The starting design was a 64-residue minibinder that sat against a LamG-like jellyroll fold domain-containing protein from Klebsiella pneumoniae, pairing its own strands with strands of the target.

Target sequence: LSGLSFLTAFRLSAVDVFQYVLDCRDLTPGTGHGYAITFNPAGQRLELRVGWPDGSQGIYFQEGKTIVAGQWYVACGVISPNRNHKLTLSDGTAIAASPTGYLANVAGSPLMLGASAAGSSMLKGDIGFFGAWGNEFSAGDITNAIALGTSIMTGRGETV

Starting design: MYVRIDPEKIGENYEFLIDLSDPKSPILIVYTDSDDESDLDSLSIEAVDEDGTKVRVKIVRKKI

Computed backbone of the complex, before any changes:
Amino acid sequence: LSGLSFLTAFRLSAVDVFQYVLDCRDLTPGTGHGYAITFNPAGQRLELRVGWPDGSQGIYFQEGKTIVAGQWYVACGVISPNRNHKLTLSDGTAIAASPTGYLANVAGSPLMLGASAAGSSMLKGDIGFFGAWGNEFSAGDITNAIALGTSIMTGRGETV
Amino acid sequence: MYVRIDPEKIGENYEFLIDLSDPKSPILIVYTDSDDESDLDSLSIEAVDEDGTKVRVKIVRKKI
């Protein structure tokens, strides 16, 4: 597995409820893996969640960064086979997972945009696009990807 | 709205973009240098709008 990188744009219409931007976790004990992007109202914050083989998960966020209702964000995620996962946002948010989890692309593990893998805690908001690449982005790639995603959204008349 | 993508090839042999600028008319764009038309048959995608109604996803191949 050579890693995975993705790019998405989202905005939240409500910031008072736990909700998913995306989820592809399988937390079955013994084979746990996958990742999610969640919004947690308890700190008004975005979280990167990464599954562990024992069925638990790591939850990572940047202190002091909040999501504002109605604001578009472009998010670039990197899922690394060396566990150096990252989630970088257009507002300067920089979330880094400790090297503490496994992530593998597993047959039959769907990617859900706008809800949990089980279809719950649905996004109250919009997703503008989602794209993925089968490689681990460098820091320069992340910068370029966010610029690309921002350009996509401003080309539609949105402010990022 | 949510979009469920169930392709085992996410992040392996494909680059793709799901355009949700119109949530009632989502478009999946698959970028590939492959001539193998059957690769698209392994993609499973379902979209549900904010009213809970299933919507058809248009799939477009762009050769690179």

The binder's first strand lay beside target residues Pro110 to Ala115, with backbone hydrogen bonds joining binder Val3 and Ile5 to target Leu113 and Leu111. The second strand and the following loop ran along target Ile127 to Trp133, where binder Phe16, Ile18 and Leu20 made backbone hydrogen bonds to target Ala132, Phe130 and Gly128. Side chains packed around both pairings, and binder Asp19 formed a salt bridge with Arg156 on a target helix. Nothing here was measured; every structure and effect was predicted by computation.

The first design changed Met1 to Val and Leu17 to Val, and predicted affinity decreased. Met1, at the binder's tip, had only grazed target Leu113 and Gly114, while Leu17, in the second strand, had rested against target Phe129. The new complex could not be modelled reliably. Valine is a carbon shorter than leucine and may have fallen short of the aromatic ring, but the two changes could not be judged separately. Neither was kept.

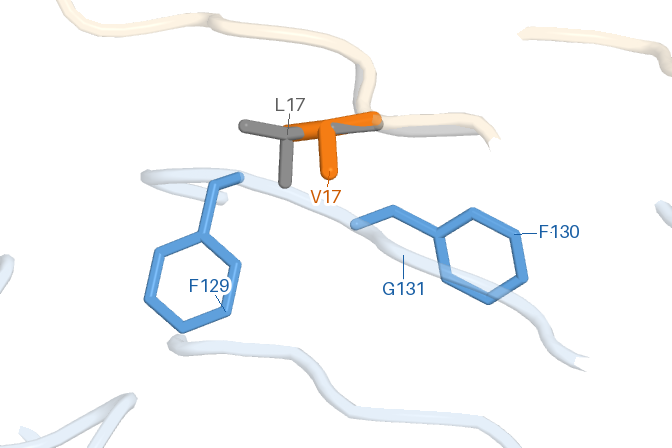
Leu17 to Val near target Phe129, Phe130 and Gly131, with the old side chain in gray, the new one in orange and target residues in blue. Here and below, any dashes link polar atoms that lie close in one sampled model; a bond that most other predictions lack is treated as absent in the text.

Changing Phe16 to His was predicted to be harmful. From the second strand, the phenylalanine had lain against target Phe130 and Ala132, a nonpolar patch. With histidine, the binder's placement became uncertain. Histidine keeps a flat ring but is smaller and more polar, so it probably made a poorer cover for that surface. The starting design remained the best design so far.

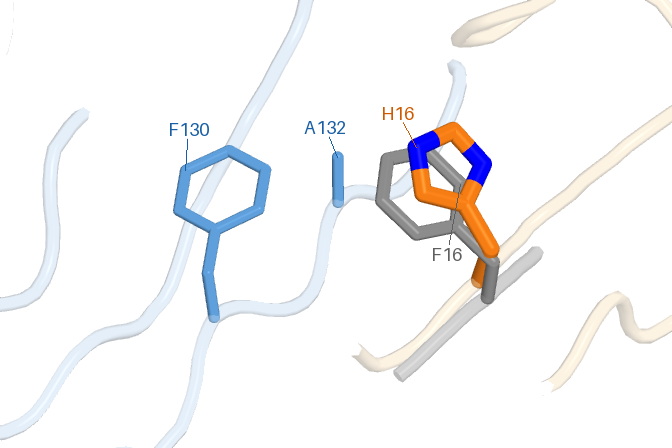
Phe16 to His beside target Phe130 and Ala132.

Ile5 to Ala together with Asp19 to Glu was predicted to diminish binding. Ile5, in the first strand, had packed against target Leu111, and Asp19, in the second, had paired with target Arg156. Alanine removes most of a hydrophobic side chain, while glutamate keeps the charge but carries it farther out. Either could have been costly, and no dependable structure showed what became of the contacts. Both changes were dropped.

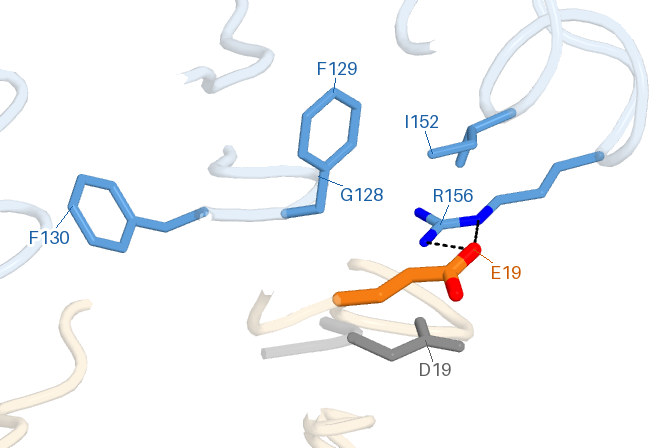
Asp19 to Glu with target Phe129, Ile152 and Arg156 among the surrounding residues.

Arg4 to Leu was predicted to be harmless, leaving the design about level with the start. This first-strand arginine had leaned on target Pro110 and Met112. Much of an arginine side chain is hydrocarbon, so leucine might have offered similar packing, although the new binding arrangement was too uncertain to confirm this. With no gain, Arg4 stayed.

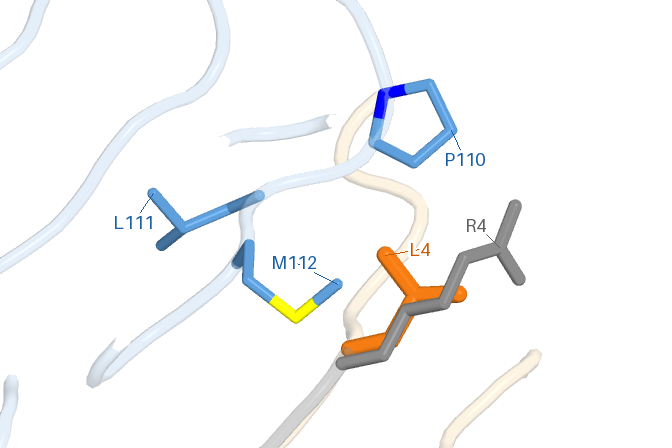
Arg4 to Leu next to target Pro110, Leu111 and Met112.

When Arg4 to Gln was combined with Phe16 to Gln, predicted affinity decreased. The changes affected packing on both strands, against target Pro110 and Met112 on the first and target Phe130 and Ala132 on the second, and the binder found no clear position. Losing the phenylalanine ring was a plausible cause, given the histidine result, but Gln4 may have contributed. The pair was discarded.

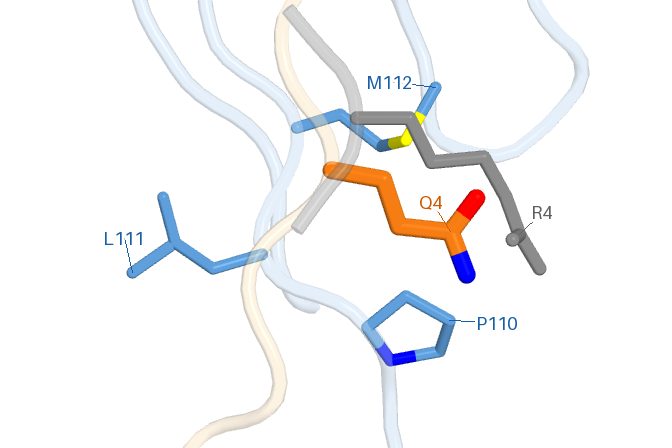
Arg4 to Gln alongside target Pro110, Leu111 and Met112.

Met1 to Ile, made alone, was predicted to be harmful. The terminal methionine had only brushed target Leu113 and Gly114, and the isoleucine design gave no trustworthy complex, so the contacts did not explain the loss. The starting design was still the best design so far.

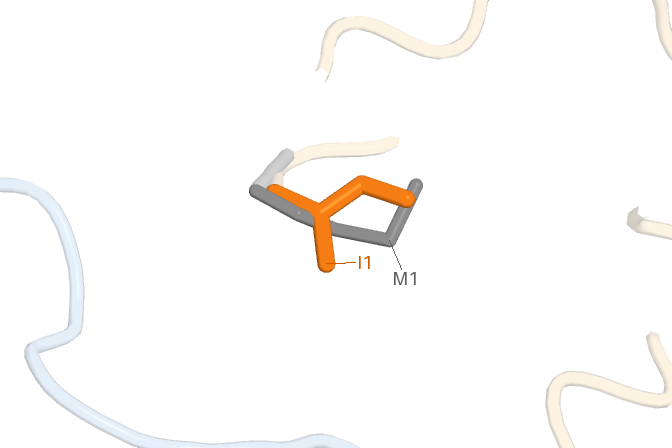
Met1 to Ile, with no target residue near enough to be drawn.

Tyr2 to Arg was predicted to boost binding greatly. At the beginning of the first strand, tyrosine had touched target Met112, Gly114, Ala115 and Met122. Arginine kept the packing against Ala115 and Met122 and showed no new salt bridge or hydrogen bond. A long, flexible side chain may have settled there more easily than a rigid ring, but the contacts alone did not account for so large a gain. This became the best design so far, and Arg2 was carried forward.

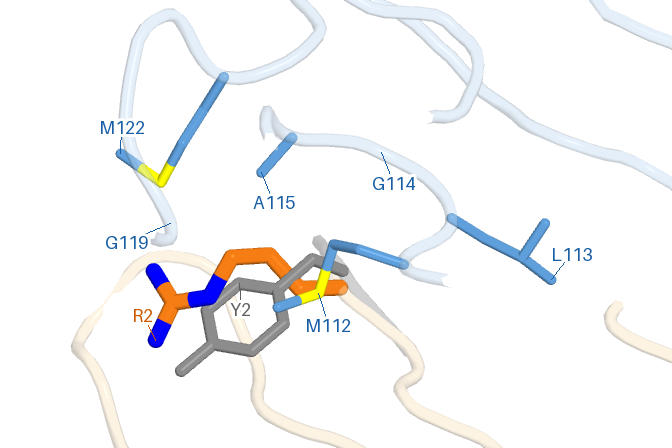
Tyr2 to Arg among target Met112, Gly114, Ala115 and Met122.

On that new background, Ile18 to Phe caused a large decrease in predicted affinity. Ile18 had joined the second strand to target Phe130 through a backbone hydrogen bond. Phenylalanine can make the same bond in principle, yet the binder could no longer be placed with confidence. Isoleucine branches at its beta carbon, a shape that favors strands, and a broad ring may have crowded the pairing or disturbed the binder's own fold. Ile18 was retained.

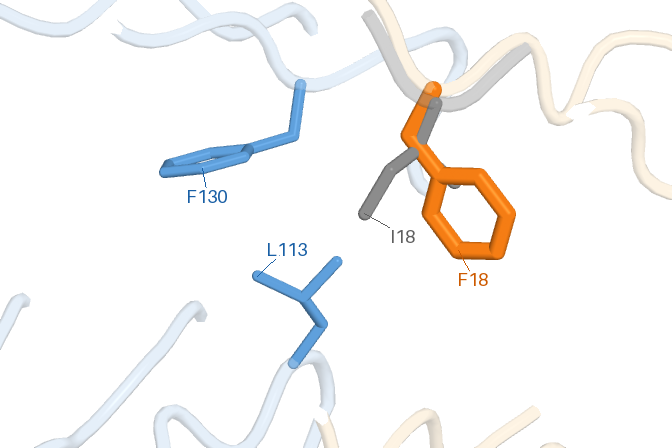
Ile18 to Phe near target Leu113 and Phe130.

Tyr14 to Val was predicted to diminish binding. In the best design so far, this tyrosine sat in the loop before the second strand, packed against target Ala132 and made a backbone hydrogen bond to target Gly134. Valine scarcely reached Ala132, and the hydrogen bond was gone. Binder Pro7 gained a contact with target Pro110, apparently too little to compensate. The result suggested that a side chain can help hold its own backbone in bonding position, and the change was not kept.

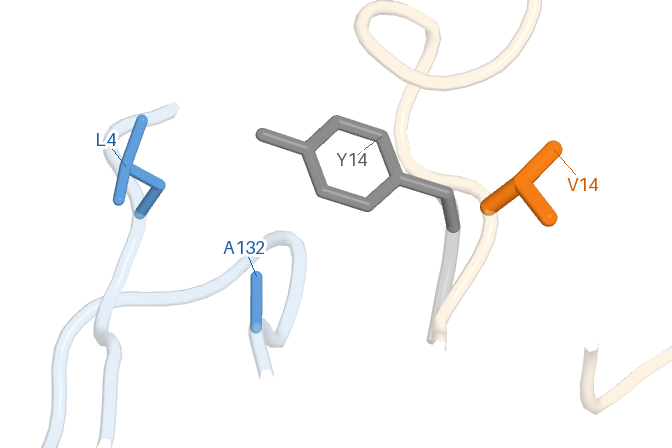
Tyr14 to Val beside target Leu4 and Ala132.

A design carrying Glu15 to Ile and Ile18 to His was predicted to bind far more weakly. Both positions lay in the second strand, where Glu15 had packed against and hydrogen-bonded to target Trp133, and Ile18 had paired with target Phe130. No reliable arrangement emerged. An isoleucine side chain cannot hydrogen-bond, and histidine again put a ring at position 18, so either change could have been responsible. Neither was adopted.

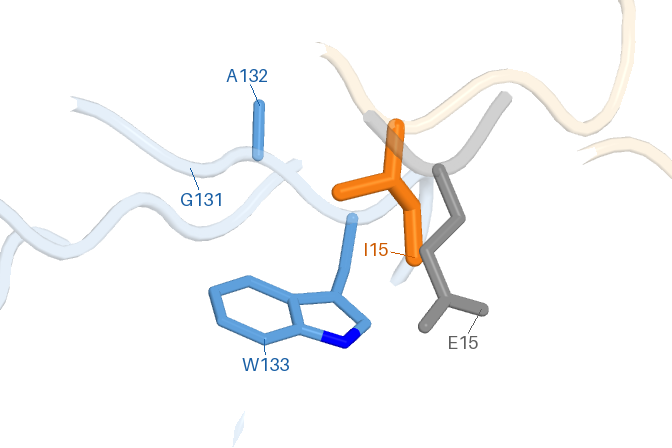
Glu15 to Ile near target Gly131, Ala132 and Trp133, with the variant laid onto the earlier design's pose.

Arg4 to Tyr with Leu20 to Thr was predicted to be very harmful. Arg4 had covered target Pro110 and Met112. Leu20, just past the second strand, had nestled against target Ile127 while its backbone bonded to target Gly128. The shorter, polar threonine may have weakened that hydrophobic contact, or tyrosine may have fitted poorly on the first strand. The modelled complex was too doubtful to tell, and the design was set aside.

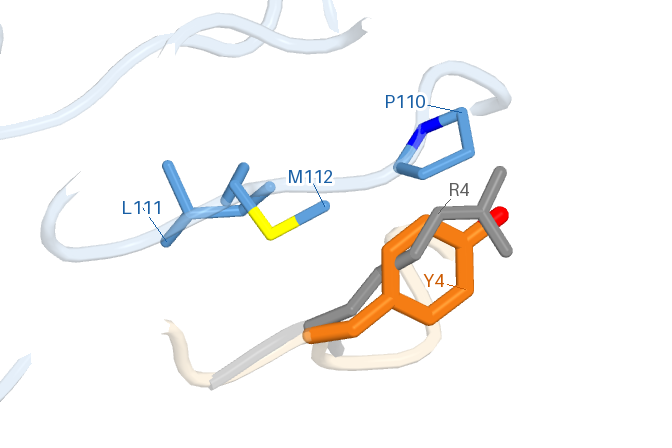
Arg4 to Tyr by target Pro110, Leu111 and Met112.

With Glu8 to Pro and Glu50 to Asp, predicted affinity increased. Glu8, in the loop after the first strand, had touched target Ala107 and hydrogen-bonded to the backbone of target Gly108. Proline made no lasting contact with the target, and neither did either residue at loop position 50. The contacts therefore offered no explanation. Proline restricts the backbone and might have steadied its loop, but neither change was tested alone. Both were carried forward with Arg2 in the new best design so far.

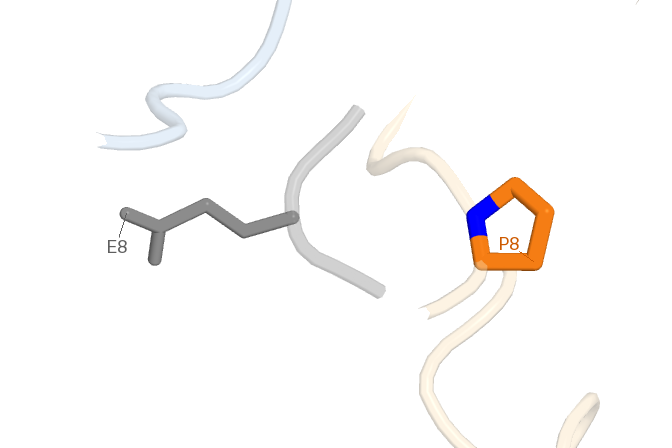
Glu8 to Pro, with the old binder laid onto the new pose and no target residue close enough to be drawn.

Pairing Arg4 to Trp with Leu17 to Val was predicted to diminish binding sharply. The original residues had met target Pro110 and Met112, and target Phe129, respectively, and where their replacements lay was unresolved. Tryptophan may have been too bulky for the first site, or valine too short for the second. Val17 had now appeared in two unfavorable designs, as had an aromatic residue at position 4, but always with another change. Both were rejected.

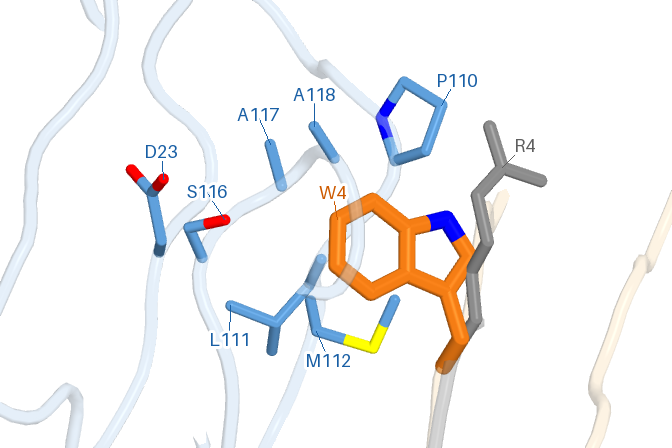
Arg4 to Trp near target Pro110, Met112 and Ala117, with the variant superimposed on the earlier design's pose.

With Arg2 to Asn and Ile18 to Phe, predicted affinity decreased steeply. Arg2 had lain against target Ala115 and Met122, Ile18 had bonded to the backbone of target Phe130, and the altered binder had no well-defined position. Phe18 alone had already produced a large predicted loss and could have been sufficient here, so this design said little about asparagine. The best design so far was unchanged.

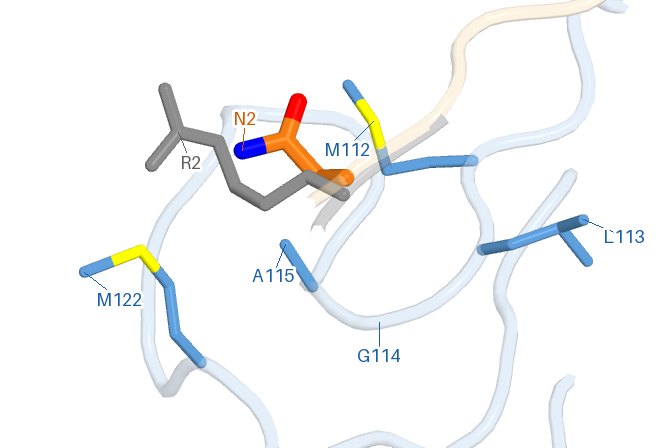
Arg2 to Asn among target Met112, Gly114, Ala115 and Met122.

Tyr14 to Trp plus Phe16 to Lys was predicted to be strongly harmful. Tyr14 had tied its loop to the backbone of target Gly134, and Phe16 had covered target Phe130 and Ala132. The new contacts could not be established. Burying lysine's charge on a nonpolar patch would be costly, in keeping with the histidine and glutamine designs, though the larger ring at position 14 may have shared the blame. Neither change survived.

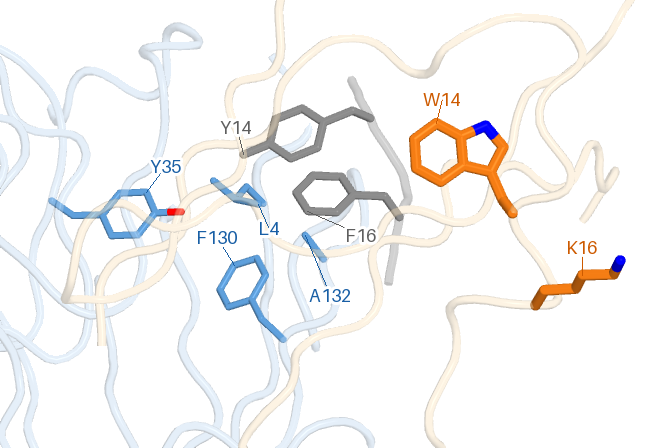
Tyr14 to Trp and Phe16 to Lys near target Leu4, Tyr35, Phe130 and Ala132, with the variant laid onto the earlier design's pose.

Leu17 to Phe was predicted to be helpful. Leucine had reached from the second strand to target Phe129. Phenylalanine kept that contact and extended to Ile152 on a target helix. The larger ring probably filled the hydrophobic space between strand and helix more completely, a reading consistent with the predicted losses in both designs containing the smaller valine. The change was kept.

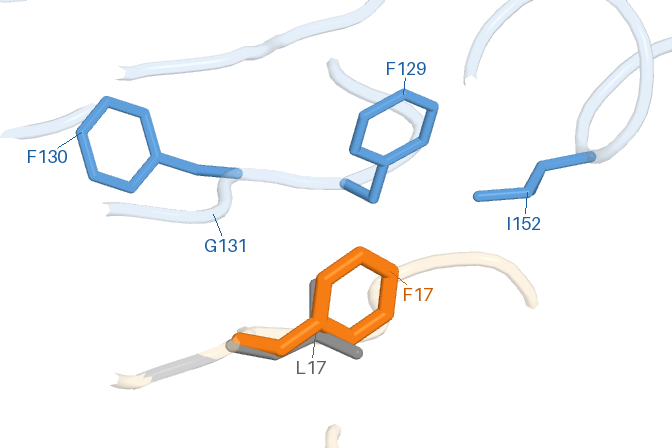
Leu17 to Phe beside target Phe129, Phe130, Gly131 and Ile152.

The Leu17 to Phe design was the best overall, also carrying Tyr2 to Arg, Glu8 to Pro and Glu50 to Asp. Its predicted binding was far better than that of the start, and its interface was modelled with confidence.

Final design: MRVRIDPPKIGENYEFFIDLSDPKSPILIVYTDSDDESDLDSLSIEAVDDDGTKVRVKIVRKKI

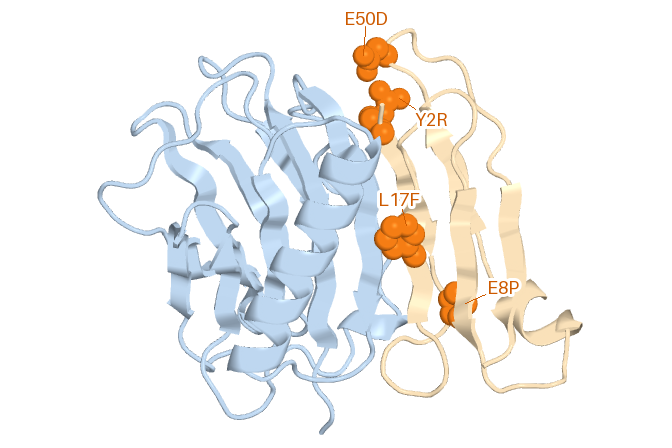
The whole final complex, with the target in pale blue, the binder in pale orange and the side chains that differ from the start as orange spheres.

Taken together, the predictions favored a binder that preserved both backbone pairings, with binder Val3 and Ile5 along target Leu113 and Leu111, and binder Phe16, Ile18 and Leu20 along target Ala132, Phe130 and Gly128. Single changes gave the clearest side-chain preferences: arginine over tyrosine at position 2, against target Ala115 and Met122; tyrosine over valine at position 14; a nonpolar ring at position 16, over target Phe130 and Ala132; phenylalanine at position 17, spanning target Phe129 and Ile152; and isoleucine over a ring at position 18. Less directly, the predictions supported keeping binder Arg4 against target Pro110, Met112 and the backbone of Ala117, binder Glu15 against target Trp133, binder Asp19 opposite target Arg156, and sizeable aliphatic side chains at positions 5 and 20. Binder Pro8 and Asp50 were supported only as a pair.

The predictions disfavored polar or charged residues at position 16, rings at position 18 and isoleucine in place of the terminal methionine. On the weaker evidence of combined changes, they also argued against aromatic residues at position 4 and against shortening the hydrophobic side chains at positions 5, 17 and 20.